An acidic residue in a loop, an aspartate with arginines and nonpolar side chains for neighbors, was the most distinctive feature of the site studied here. It belongs to a PIN domain-containing protein from Cellulomonas; many PIN domains are nucleases that cut RNA. The binder was a nanobody of 120 residues. No laboratory measurements were made: the structures and the effects on binding were all computed. Residues are numbered sequentially along each chain, not by an antibody scheme.

Target sequence: MTRFAIDAPVAVGLVRAEVVVPPEHSLVGPGVLRSDALALLREEVLRGERTRREGFADLDGIAMLRIRLLADRVTRRVAWQLADQVPWADVRRAEYLAVARLQGDVLVSADDALRAGASAVGIATADVADLRSALG

Starting nanobody: EVQLVESGGGLVQPGGSLRLSCTTSTSLSRFYSMGWYRQAPGKQRELVASILSSGVRVYADSMKGRFTISRDNARNTVFLEMNNLTTEDTAVYYCNAKERITDDDEDEYWGQGTQVTVSS

The aspartate is the target's D105. In the starting model, the binder's R100 (CDR3) formed a salt bridge with it, and Y32 (CDR1) packed against it. The target's strand residues T2, R3 and F4 ran through the middle of the site. In CDR2, S53 and S54 hydrogen-bonded at M1 and T2, L52 packed on V106, V56 on F4 and D130, and V58 on A124. In CDR3, the backbone of D103 bonded to R3, and D104 bonded to Q103. This was the first baseline.

The first design combined three CDR2 edits, S53N, S54A and V58L. It ranked far better than the starting nanobody and became the baseline. N53 kept the hydrogen bond to the backbone of M1 but lost the one to T2. A54 kept its backbone bond to T2 and now packed on F4 and H25 as well, while L58 made only marginal contact with V106, A124 and T125. Elsewhere, D103 gained a salt bridge with R68, and framework K64 lost one with D127. A small nonpolar side chain at 54 probably suited F4 better than serine did, though the three edits were not separated.

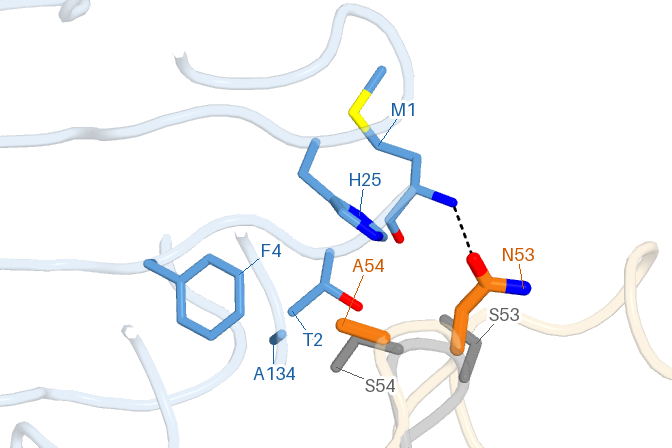
Binder edits S54A and S53N, with old side chains in gray, new ones in orange and target residues M1, T2, F4, H25 and A134 in blue. These views use one predicted model apiece and draw its polar contacts as dashes; the text follows the consensus of the predictions, so the two can differ.

The next design carried Y32W in CDR1 with R100K and D103Y in CDR3. Predicted binding was greatly reduced, and the baseline stood. Before the edits, Y32 packed on D105, R100 bridged to D105 and bonded to the backbone of M1, and D103 paired with R68. Afterwards the model gave no reliable placement of the nanobody, so there were no new contacts to compare. The bulk of W32 may have been hard to fit, but any of the three edits could be responsible.

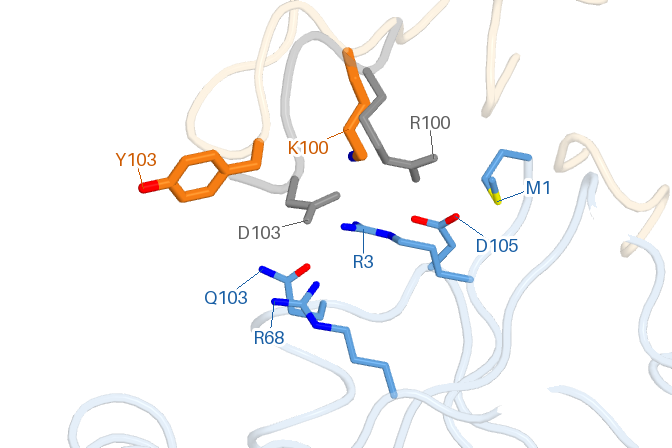
Binder edits D103Y and R100K, laid onto the earlier pose, with target residues M1, R3, R68, Q103 and D105.

Y32W then returned alongside L52R, L58Y and R100S. This design ranked far worse, leaving the baseline in place. L52 had packed on T2, D105 and V106, and R100 had held its salt bridge with D105; with the edits, no dependable interface was predicted. Placing a charged arginine at 52, against nonpolar V106, was probably unfavorable, although the design does not isolate that edit.

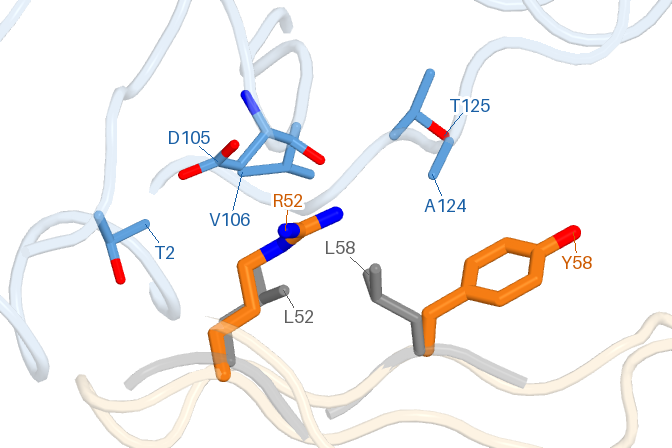
Binder edits L52R and L58Y, laid onto the earlier pose, with target residues T2, D105, V106, A124 and T125.

A54G, L58F and D104Y came next, and together they were computed to be strongly unfavorable. The baseline was kept. A54 had packed on T2, F4 and H25, and D104 had bonded to Q103, but the modelled complex lost its defined arrangement. Glycine has no side chain with which to replace the packing of A54, a likely part of the loss.

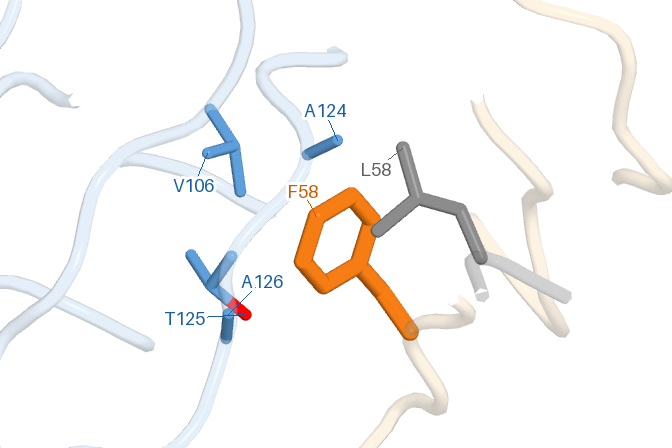
Binder edit L58F, with target residues V106, A124, T125 and A126.

Another design changed four positions: Y32H, A54L, L58E and D103T. It underperformed the baseline by a wide margin in silico and was set aside. The baseline's contacts from these positions, to D105, to T2, F4 and H25, to the loop at A124 and to R3 and R68, could not be traced in a trustworthy new pose. E58 put a negative charge beside nonpolar V106 and A124, which probably counted against it. The larger leucine at 54 arrived in the same design, so its own effect is unknown.

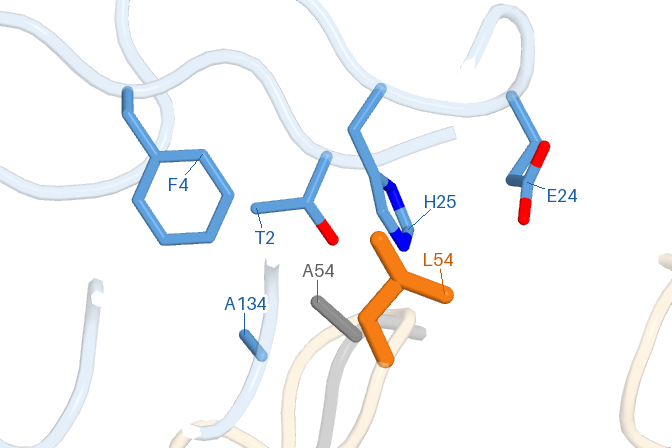
Binder edit A54L, laid onto the earlier pose, with target residues T2, F4, E24, H25 and A134.

A54L was also tried with R100Y and D104F. This set was expected to reduce affinity greatly, and the baseline did not change. R100 had bridged to D105 and D104 had bonded to Q103; the prediction for the edited nanobody settled on no clear binding mode. Tyrosine at 100 carries no positive charge to pair with D105, a plausible contribution to the drop.

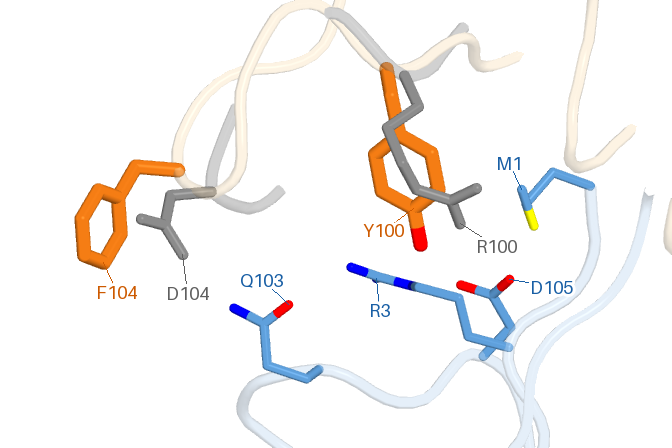
Binder edits R100Y and D104F, laid onto the earlier pose, with target residues M1, R3, Q103 and D105.

Y32V, R57K and D103R formed the following design. Predicted binding was improved, and the design became the new baseline. V32 packed on M1, where Y32 had packed on D105. R103 gave up the salt bridge with R68, yet kept the backbone bond to R3 and packed on R68 and Q103 despite the like charge nearby. K57, like R57, had no steady contact. A compact nonpolar side chain at 32 probably suited M1, but the gain cannot be divided among the edits, and the charge change at 103 alone would not have suggested it.

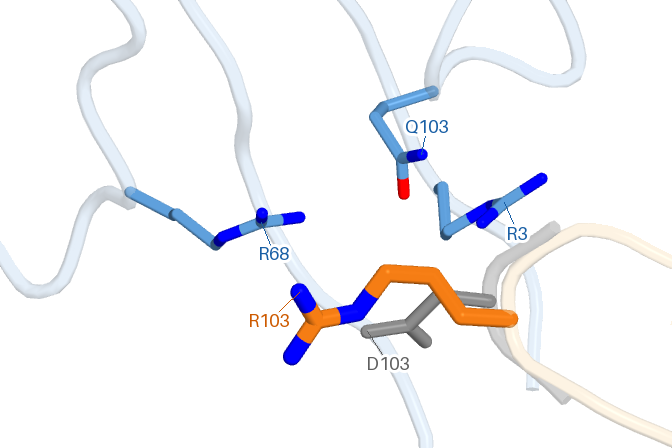
Binder edit D103R, with target residues R3, R68 and Q103.

On that background, V32I, L52F, N53D and R100P were combined. The design ranked far worse, so the baseline stayed. The original four side chains had touched M1, T2, D105, V106 and R3, and none of those contacts could be followed into a convincing new complex. Proline at 100 cannot supply the positive charge that had faced D105, which probably hurt, but three other edits were present.

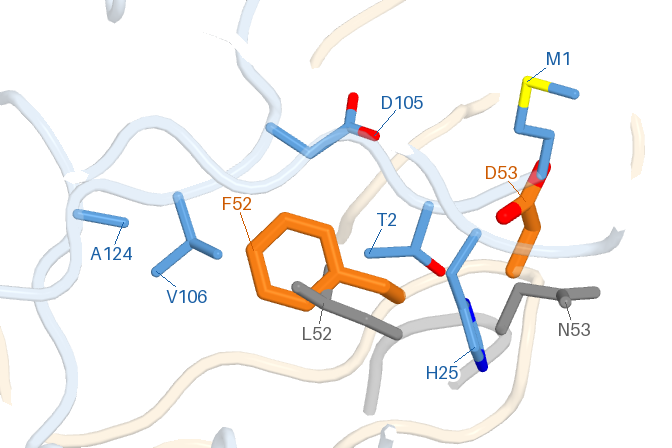
Binder edits L52F and N53D, with target residues M1, T2, H25, D105, V106 and A124.

N53S, A54N and L58N were confined to CDR2. They were computed to be highly unfavorable as a set, and the baseline was retained. N53 had bonded to the backbone of M1 and packed on that residue, while A54 had packed on F4; the edited nanobody had no reliably predicted pose. The polar asparagines at 54 and 58 probably matched their partly nonpolar surroundings poorly.

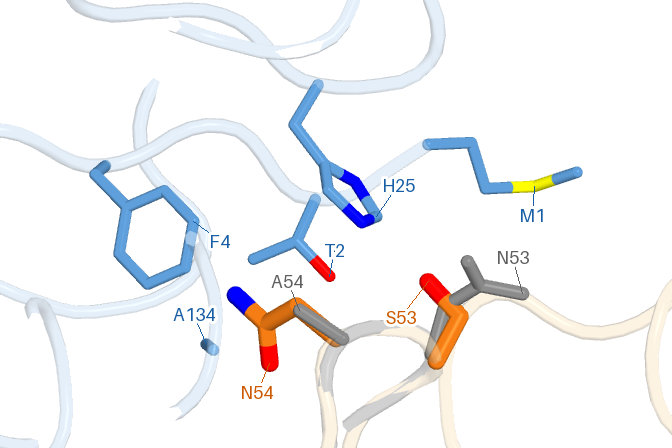
Binder edits A54N and N53S, laid onto the earlier pose, with target residues M1, T2, F4, H25 and A134.

A design with V32Y, N53S and R103P followed. It far underperformed the baseline in silico and was not carried forward. Here the interface remained visible: Y32 packed on D105 again, S53 bonded to T2 and to the backbones of M1 and T2, and P103 kept only its backbone bond to R3. Proline lacks the long side chain that had packed on R68 and Q103, a probable cost, whereas the added bonds of S53 did not rescue the ranking.

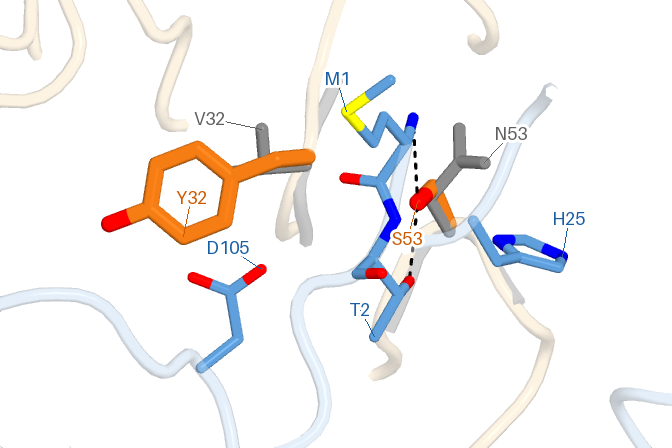
Binder edits N53S and V32Y, with target residues M1, T2, H25 and D105.

L28I and M34I in CDR1 were joined by D105E and E106D in the binder's CDR3. This combination ranked better and became the baseline. Positions 28, 34 and 105 of the binder had no steady target contact before or after. E106 had sat close to the target's D105, like charge against like; the shorter D106 did not, and this probably eased some repulsion. R100 lost its bond to the backbone of M1 but kept the salt bridge with D105. The edits were not tested singly.

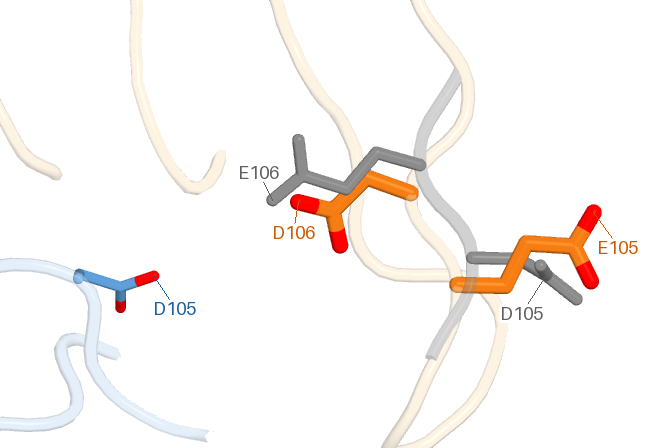
Binder edits E106D and D105E, with the target's D105.

V32Y and N53S were next paired with R103D. Predicted binding was reduced by a large margin, and the baseline held. On contacts alone this is surprising: D103 formed salt bridges with R3 and R68, S53 bonded at M1 and T2, and R100 regained its bond to the backbone of M1. What was lost was the packing of V32 on M1 and of R103 on R68. The contacts do not explain the size of the drop.

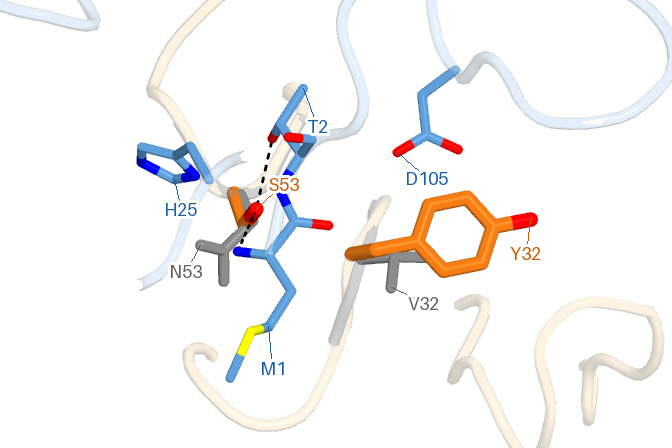
Binder edits N53S and V32Y, with target residues M1, T2, H25 and D105.

I101L, T102S and D107I altered three CDR3 positions that had no steady contact with the target. Predicted binding was essentially unchanged, and the baseline was kept. Only S102 came near the target, with a marginal touch on R3. Edits this far from the contacts probably had little to act on.

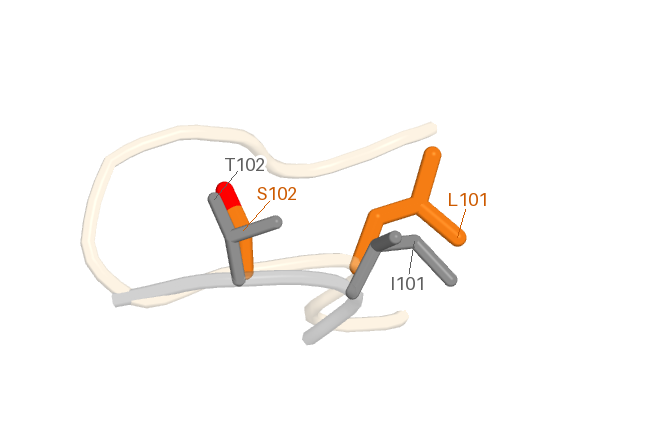
Binder edits T102S and I101L, with no target residue close enough to be drawn.

Another design brought together V32Y, I34M, R103D and E105D. It was expected to reduce affinity greatly and did not displace the baseline. Y32 packed on D105, and D103 paired with R68 while its backbone bonded to R3 and Q103. N53 was untouched, so a drop of this size did not require serine at 53. Again the new contacts look adequate on paper and leave the result unexplained.

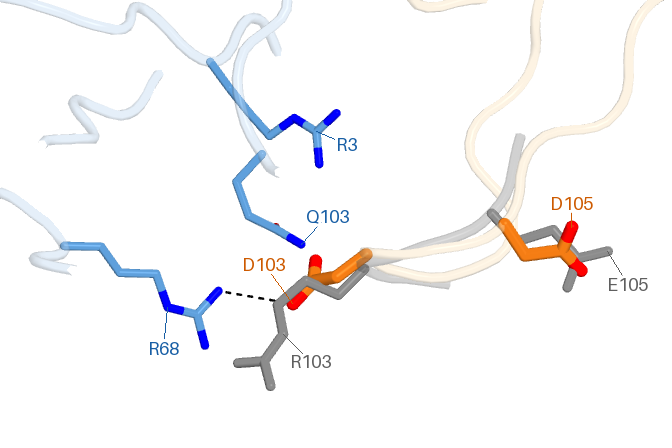
Binder edits R103D and E105D, with target residues R3, R68 and Q103.

S29P, V32F, L52F and R100K were then made together. The outcome was far worse in silico, and the baseline remained. V32 had packed on M1, L52 on T2, D105 and V106, and R100 had bridged to D105, but the edited complex could not be modelled with confidence. Phenylalanine is bulkier than either residue it replaced, which may have strained the fit; K100 kept the positive charge, so charge alone was evidently not enough to preserve the interface.

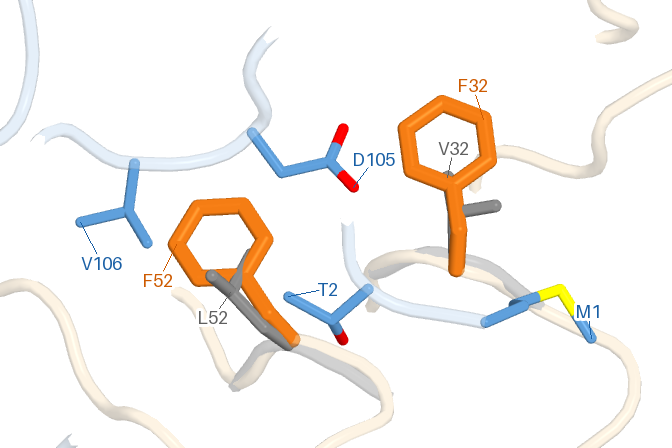
Binder edits L52F and V32F, laid onto the earlier pose, with target residues M1, T2, D105 and V106.

S29N, R30S, V32W and R103P made up one further design. It ranked far worse than the baseline, which was kept. S29 and R30 had only grazed M1, while V32 packed on it and R103 packed on R68; no credible pose survived the edits. Loss of the long arginine side chain at 103 probably contributed, but W32 was present too.

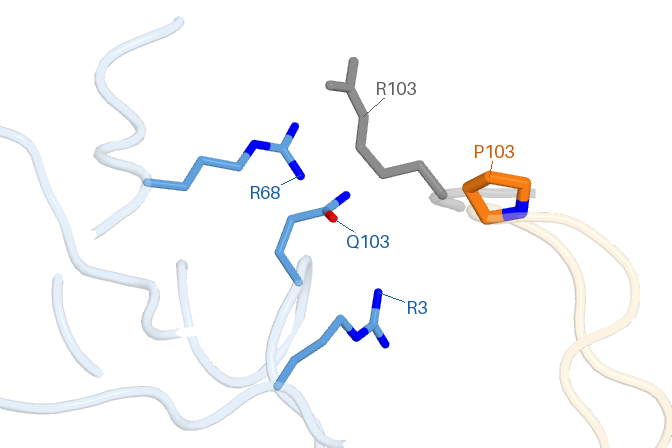
Binder edit R103P, with target residues R3, R68 and Q103.

The best design overall was therefore the one that introduced L28I, M34I, D105E and E106D on top of the two earlier sets of gains. It ranked far better than the starting nanobody, and its interface was predicted with confidence.

Best nanobody: EVQLVESGGGLVQPGGSLRLSCTTSTSISRFVSIGWYRQAPGKQRELVASILNAGVKLYADSMKGRFTISRDNARNTVFLEMNNLTTEDTAVYYCNAKERITRDEDDEYWGQGTQVTVSS

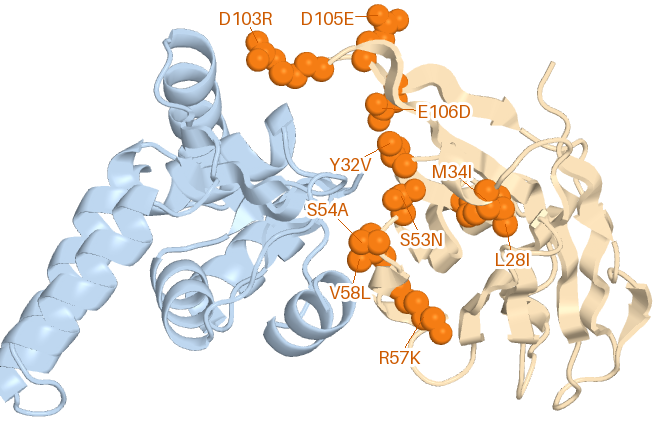
The whole complex, with the target in pale blue, the binder in pale orange and the side chains that differ from the start as orange spheres.

The predictions favored a binder that meets this target with a compact, largely nonpolar CDR2 and a charged CDR3. At 54, alanine was favored against T2, F4 and H25; glycine, leucine and asparagine appeared only in designs that fell far behind. Leucine was favored at 52, near V106, and at 58, near A124, with charged, aromatic or asparagine replacements best avoided. Asparagine at 53 was the preferred partner for the backbone of M1, and valine at 32 the preferred neighbor for its side chain. In CDR3, the predictions favored keeping R100 opposite D105, D104 beside Q103, and arginine at 103 along R68, even though aspartate there formed salt bridges. Nearly all these lessons come from edits made together, so they are best read as favored combinations, not as proven effects of single residues.